The target was a BrnT family toxin from Pseudomonadota: MKITFDPHKNARNRQKQGIDLAEIEAVFYDPYAITIEDLDHDEERFVTIGQDHLGRVVIVAYHYRGNHELRVISARTAQRHERQHDEQEAHHARTR

The starting binder was a nanobody, numbered sequentially along its chain: DVQLVESGGGLVQPGGSLRLSCAYSGSNFIVYGVDWYRQAPGKERELVAGIRPTFTTPADSTNYADSVKGRFTISRDSAKNTVYLQMNSLKPEDTAVYYCNAEVLRGIEEYNYWGQGTQVTVSS

This is the structural model for those sequences.
């Protein structure tokens, strides 16, 4: 299995997220990582949350190209708290 | 879609116990954090307890408000998609509507989902 990414997307990902897409391979070998299919796109996409080589919990979006290539789209750290301080948000769960 | 349902609230005497449940349902999501909040009438909603996977071990990370530490225990049963709040040594000051809030990953986007709340009343 070959892991690839777009260099221009990697540059933006490093700038915005502090994560180099070349360095997240360890996430795919984390035995406690969880993967789901992302059904909100025309192509089959997957999202994996797990630990990278630096011990960060990261969220990686990717898709497969054929049988031999895993194409990484983006990666970022998991966020835990921003919405809980917004007293103006509705109390109902979003369901869509 | 993701839905959260709280249950287990009720009327209990001081010193009593209750176990609240927060059940989440839906497809194609990961719940990576659940918090319990409570809100008494006329007061701001306050954090009570939280639980999150560590993603490095099978164990979860937990945290508690000082006012409930030692009396409340948060736990998770991932097979049942449910988080529990065991509430022991209940006091009248614990009377509130209790809400669960789940941090959910669906696709690459993070969402917070709130339940409708369950009433806990501690009184003689």
């Amino acid at each position: 299995m070959k892991i690839t990414f777009d260099p221009h997307k990697n540059a933006r990902n490093r700038q915005k997220q502090g994560i180099d897409l070349a360095e997240i391979e360890a996430v795919f070998y984390d035995p406690y990582a969880i993967t789901i299919e992302d059904l909100d796109h025309d192509e089959e996409r997957f999202v994996t949350i797990g630990q990278d080589h630096l011990g960060r919990v990261v969220i990686v979006a990717y898709h497969y190209r054929g049988n031999h290539e895993l194409r990484v789209i983006s990666a970022r750290t998991a966020q835990r708290h921003e919405r809980q301080h917004d007293e103006q948000e509705a109390h109902h769960a979003r369901t869509r | 879609d993701v839905q959260l349902v709280e249950s287990g609230g009720g009327l209990v005497q001081p010193g009593g116990s209750l176990r609240l449940s927060c059940a989440y349902s839906g497809s194609n999501f990961i719940v990576y954090g659940v918090d319990w909040y409570r809100q008494a009438p006329g007061k701001e909603r306050e954090l009570v307890a939280g639980i999150r996977p560590t993603f490095t071990t099978p164990a979860d990370s937990t945290n508690y408000a000082d006012s409930v530490k030692g009396r409340f225990t948060i736990s998770r049963d991932s097979a049942k998609n449910t988080v529990y709040l065991q509430m022991n040594s209940l006091k009248p000051e614990d009377t509130a509507v209790y809400y669960c809030n789940a941090e959910v990953l669906r696709g690459i986007e993070e969402y917070n989902y709130w339940g409708q709340g369950t009433q806990v009343t501690v009184s003689s």

Every structure and binding outcome here was predicted from models of the complex, and none was measured.

The first mutant, I108M in CDR3, outperformed the starting design in silico. Ile108 had offered only a backbone hydrogen bond to target Arg76. Methionine kept that bond and also packed against target Val47, Ile59, Ala61 and Arg76. The pose shifted, costing binder Leu105 and Glu110 some packing, but the longer, unbranched side chain apparently reached this largely hydrophobic patch more easily. This mutant became the parent sequence.

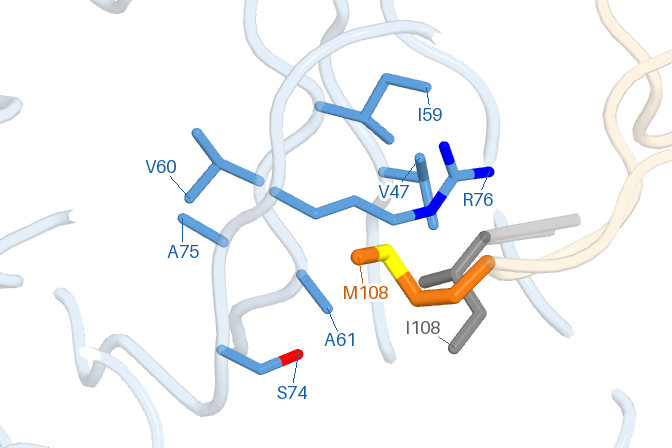
I108M is shown near target Val47, Ile59, Ala61 and Arg76, with the old side chain gray, the new one orange and target residues blue. Throughout, dashed lines are the polar contacts of just the one model drawn; the text counts only contacts that most of the models share.

T56S, in CDR2, ranked about level with the parent sequence. Serine rested against target Gln51 as threonine had, suggesting that the extra methyl group mattered little. Thr56 stayed.

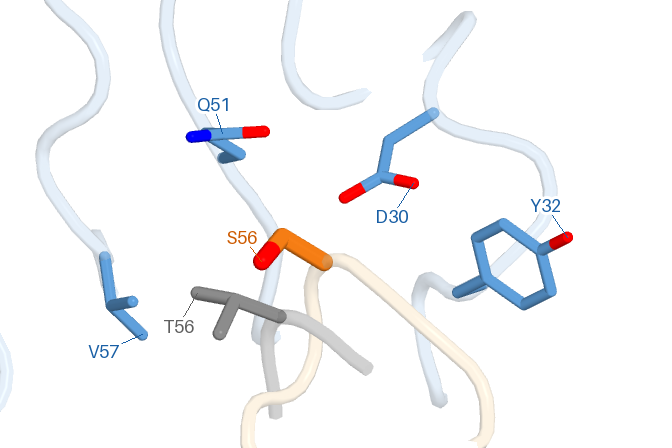
T56S is shown with target Tyr32, Gln51 and Val57.

Y32S/N101S was predicted to weaken binding and was dropped. The binder's Tyr32, in CDR1, had lain against target Ile49, Ala78, Gln79 and His81 and hydrogen-bonded to the Gln79 backbone. The much shorter serine held none of these, and binder Glu110 lost its salt bridge to target Arg76. Position 101 had no stable contact either way, so the missing ring was the likelier cause.

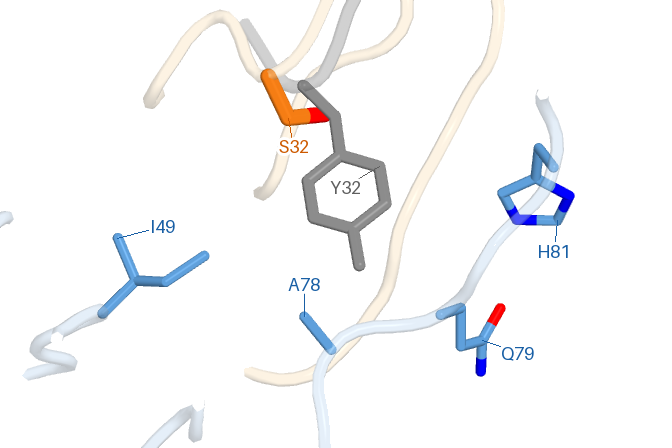
Y32S appears beside target Ile49, Ala78, Gln79 and His81.

F29R/F55W ranked worse than the parent sequence. Binder Phe29 had only grazed target Ile36, whereas Phe55, in CDR2, had nestled against target Ile34, Ile49 and Val57. Tryptophan may have been too bulky there, or arginine too polar near Ile36, but no reliable pose emerged to show which.

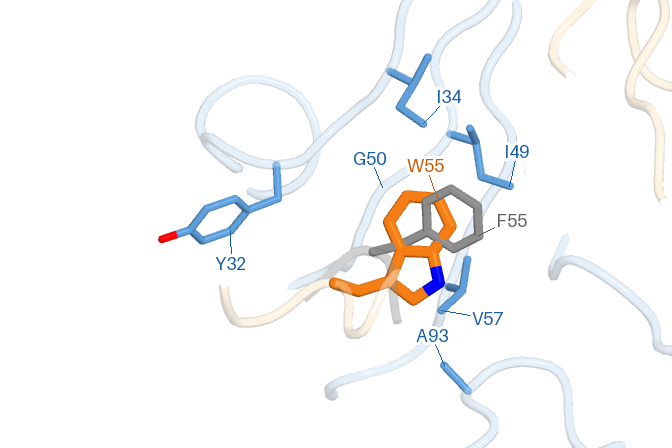
F55W is drawn with target Ile34, Ile49 and Val57.

T57L/G107N underperformed by a wide margin in silico. Binder Thr57 had brushed target Tyr32, and Gly107, in CDR3, had skimmed target Ile36, Asp38 and Val47. Both changes added bulk where there may have been little room, although the mutant's placement was too uncertain to confirm that.

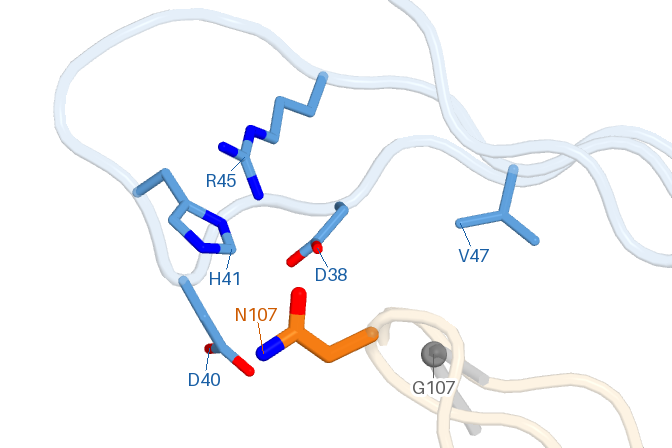
G107N is shown near target Asp38, Asp40 and Val47.

F55Y/T57M/N112Y was predicted to impair binding severely, and it gave no dependable pose. It put a hydroxyl on the Phe55 ring, which had faced hydrophobic target residues, and enlarged two binder positions with little or no contact. This mutant alone could not separate their effects.

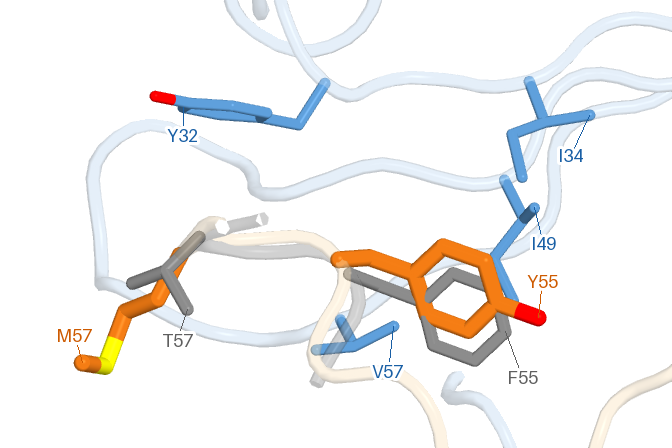
F55Y and T57M appear with target Tyr32, Ile34, Ile49 and Val57.

I30Y/L105V/E110F left predicted binding essentially unchanged. In CDR1, Tyr30 covered target Ile34, Ile36 and Ile49 as isoleucine had. In CDR3, Val105 reached target Ile49 as well as Ile59, while Phe110 traded the salt bridge with target Arg76 for packing against Ala78. Elsewhere, binder Arg106 gained a salt bridge to target Asp40, but Phe55 slipped off target Ile34. Such gains and losses may have cancelled, and the parent sequence was retained.

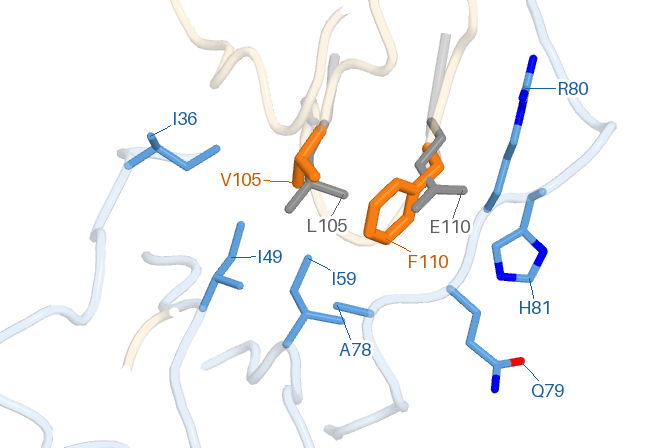
E110F and L105V are drawn with target Ile49, Ile59 and Ala78.

F55Y on its own ranked far worse than the parent sequence. One added hydroxyl was enough to leave the binder without a trustworthy pose, plausibly because burying a polar group against target Ile34, Ile49 and Val57 was costly. This change could also have accounted for the result of F55Y/T57M/N112Y.

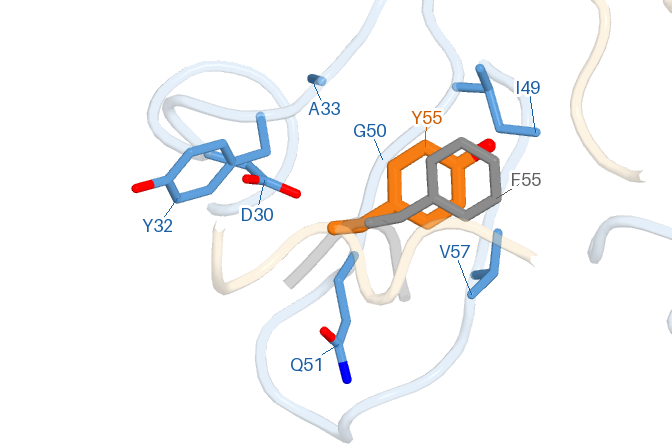
F55Y is shown with target Tyr32, Ile49, Gln51 and Val57.

For F55M/T57S, the prediction was much weaker binding, with no well-defined complex. Methionine was still hydrophobic but lacked the flat ring that had met target Ile34, Ile49 and Val57. Shape therefore seemed to matter at binder position 55, though the serine at 57 could have contributed.

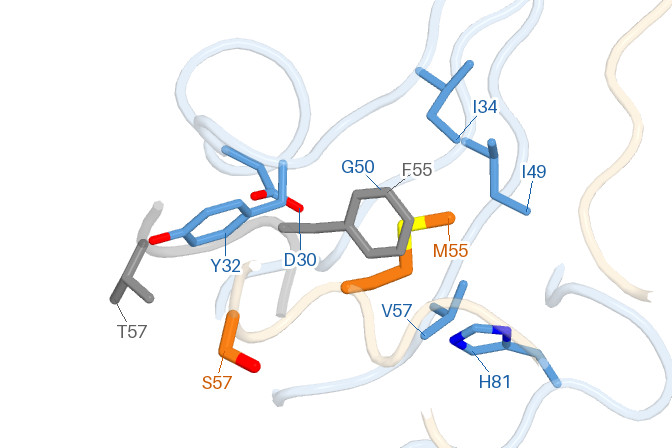
F55M and T57S appear near target Tyr32, Ile34, Ile49 and Val57.

I30T/Y32L/N112L ranked better and became the parent sequence. Binder Thr30 kept target Ile34 but gave up Ile36 and Ile49. Leu32 lost the tyrosine's hydrogen bond and packing, retaining only a glancing touch on target Ile49, and Leu112 just reached target Ala93 and Arg94. The pose shifted, and these sparser contacts did not explain the gain. Tyrosine at binder position 32 was evidently dispensable in this combination.

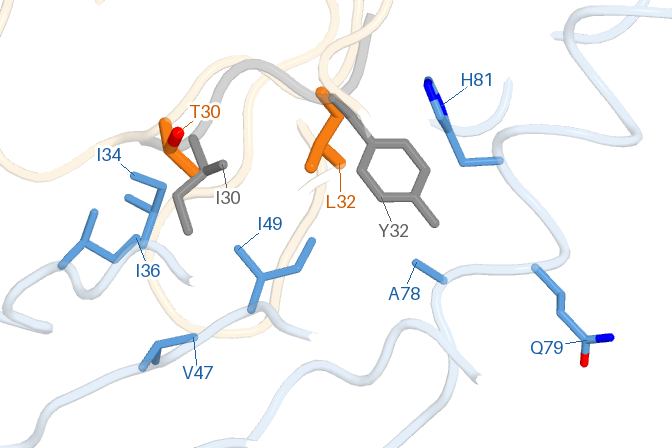
Y32L and I30T are shown with target Ile34, Ile36, Ile49 and Gln79.

N28S/P53Y was predicted to strengthen binding, and both changes were carried forward. In CDR1, Ser28 lay against target Leu39 as asparagine had. In CDR2, where proline had made no lasting contact, Tyr53 packed against target Ile34 and hydrogen-bonded to the backbone of target Tyr32. Binder Thr57 also gained a hydrogen bond to that tyrosine, while Arg52, Thr56 and Pro58 lost packing. Offering both a ring and a polar group, Tyr53 looked the likelier contributor, but it was never tested alone.

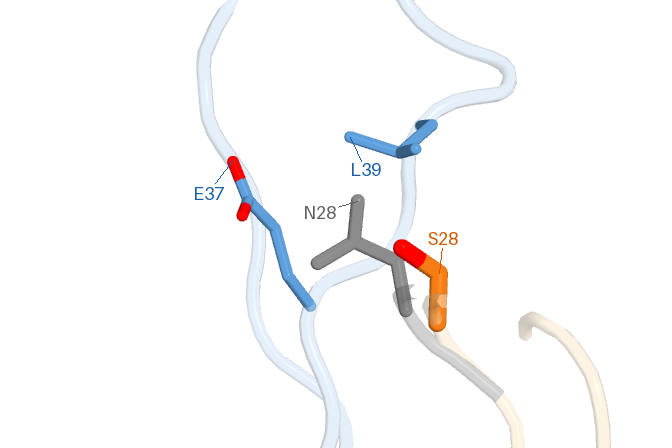
N28S is drawn beside target Glu37 and Leu39.

F55L/L112T greatly underperformed the new parent sequence in silico and could not be placed reliably. Binder Phe55 had been sitting against target Ile49, Gly50 and Val57, while Leu112 had hardly met target His91 and Ala93. Loss of the phenyl ring was again the more probable cause.

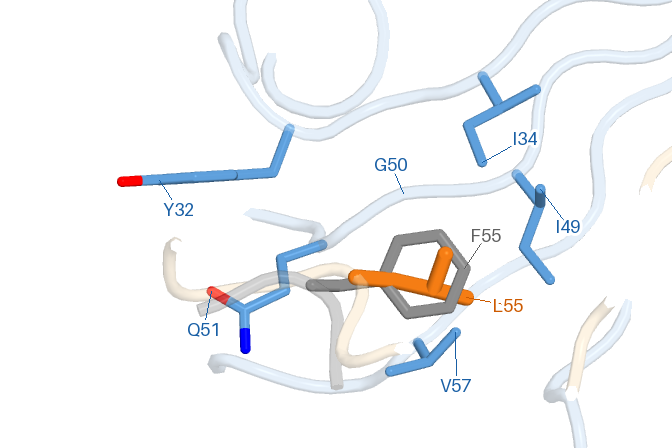
F55L is overlaid on the parent's pose near target Ile49, Gly50 and Val57.

L32V/E110P/L112V ranked far worse, with its pose unresolved. Proline removed the charge that binder Glu110 had paired with target Arg76, and valine shortened the side chain at 32 that had reached target Ile49. Because an earlier mutant had tolerated E110F, strain from proline on the CDR3 backbone seemed more plausible than the lost charge alone, but neither valine could be ruled out.

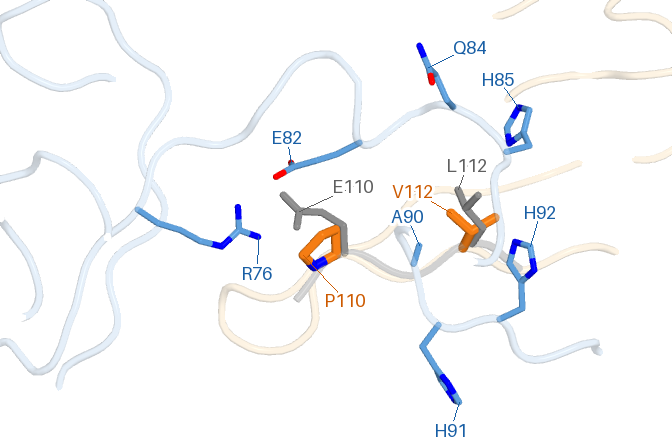
E110P and L112V are overlaid on the parent's pose with target Arg76, His85 and His91.

M108Y/Y113W was predicted to weaken binding sharply and yielded no credible pose. Binder Met108 had fitted against target Val47, Ile59 and Ala61, whereas Tyr113 had no consistent partner. A rigid ring may have been unable to settle where flexible methionine had, though the tryptophan was not tested separately.

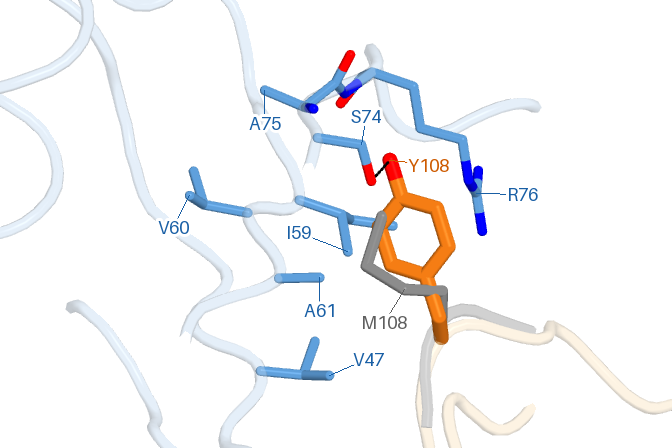
M108Y appears with target Val47, Ile59, Ala61 and Arg76.

T30F/Y113D outperformed the parent sequence in silico and replaced it. Binder Phe30 touched only target Ile34, where threonine had by then also reached Ile36, and position 113 still made no stable contact. As the pose shifted, binder Leu32 left target Ile49, but Phe55, Met108 and Glu110 gained packing against target Gln51, Arg76 and Ile59, respectively. The benefit may have come from this reseating and could not be assigned to either change.

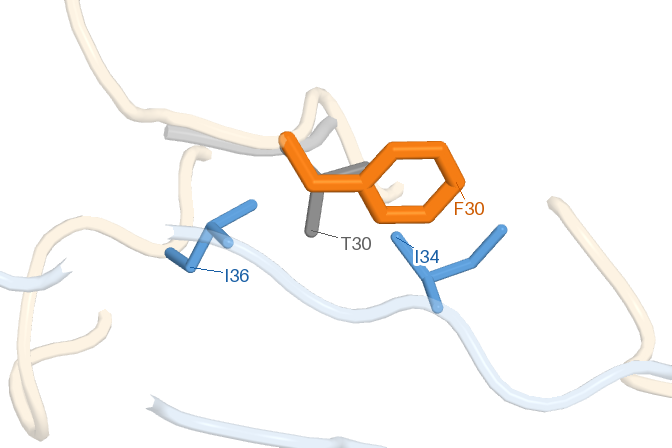
T30F is shown beside target Ile34 and Ile36.

G107W ranked far worse than that parent sequence, and its placement was uncertain. Binder Gly107 had lain lightly against target Ile36, Asp38 and Val47. Together with the mutant containing G107N, this suggested that the loop needed glycine's small size or backbone freedom.

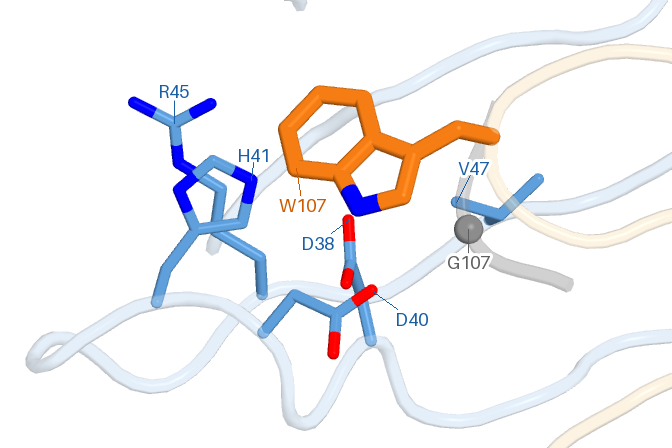
G107W is overlaid on the parent's pose near target Asp38, Asp40 and Val47.

The best design overall carried N28S/I30F/Y32L/P53Y/I108M/N112L/Y113D. It ranked far better than the start and had a confidently predicted interface.

Its sequence was: DVQLVESGGGLVQPGGSLRLSCAYSGSSFFVLGVDWYRQAPGKERELVAGIRYTFTTPADSTNYADSVKGRFTISRDSAKNTVYLQMNSLKPEDTAVYYCNAEVLRGMEEYLDWGQGTQVTVSS

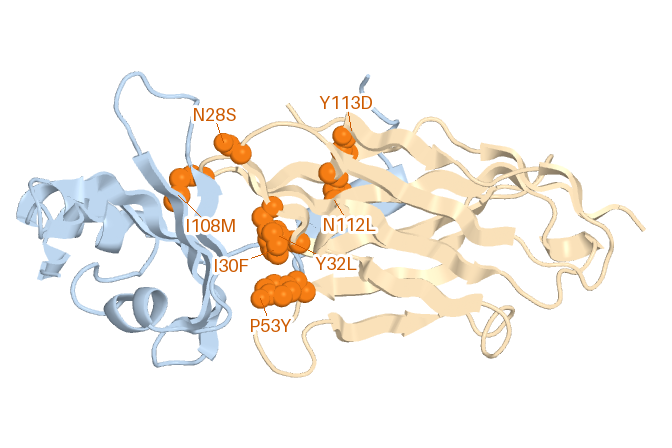
The final complex is shown with the target pale blue, the binder pale orange and side chains that differ from the start as orange spheres.

Against this target, the predictions favored closely fitting hydrophobic side chains over the exposed strands. These were the binder's Phe55 against target Tyr32, Ile49 and Val57, its flexible Met108 against Val47, Ile59 and Ala61, and its aliphatic Leu105 against Ile36, Ile49 and Ile59. Of the retained changes, only I108M was shown to help on its own. Binder position 30, over target Ile34, was more permissive and accepted both branched and aromatic residues.

Polar contacts surrounded that core in the favored model. Binder Tyr53 and Thr57 hydrogen-bonded to target Tyr32, positively charged Arg106 paired with target Asp40, and negatively charged Glu110 paired with target Arg76 while bonding to the backbone of Gln79 and Arg80.

The predictions disfavored every mutant that replaced Phe55, whether with a larger, more polar or nonaromatic residue, and both that added a side chain at Gly107. Less certainly, because other changes came with them, they also argued against serine at binder position 32, tyrosine at 108 and proline at 110.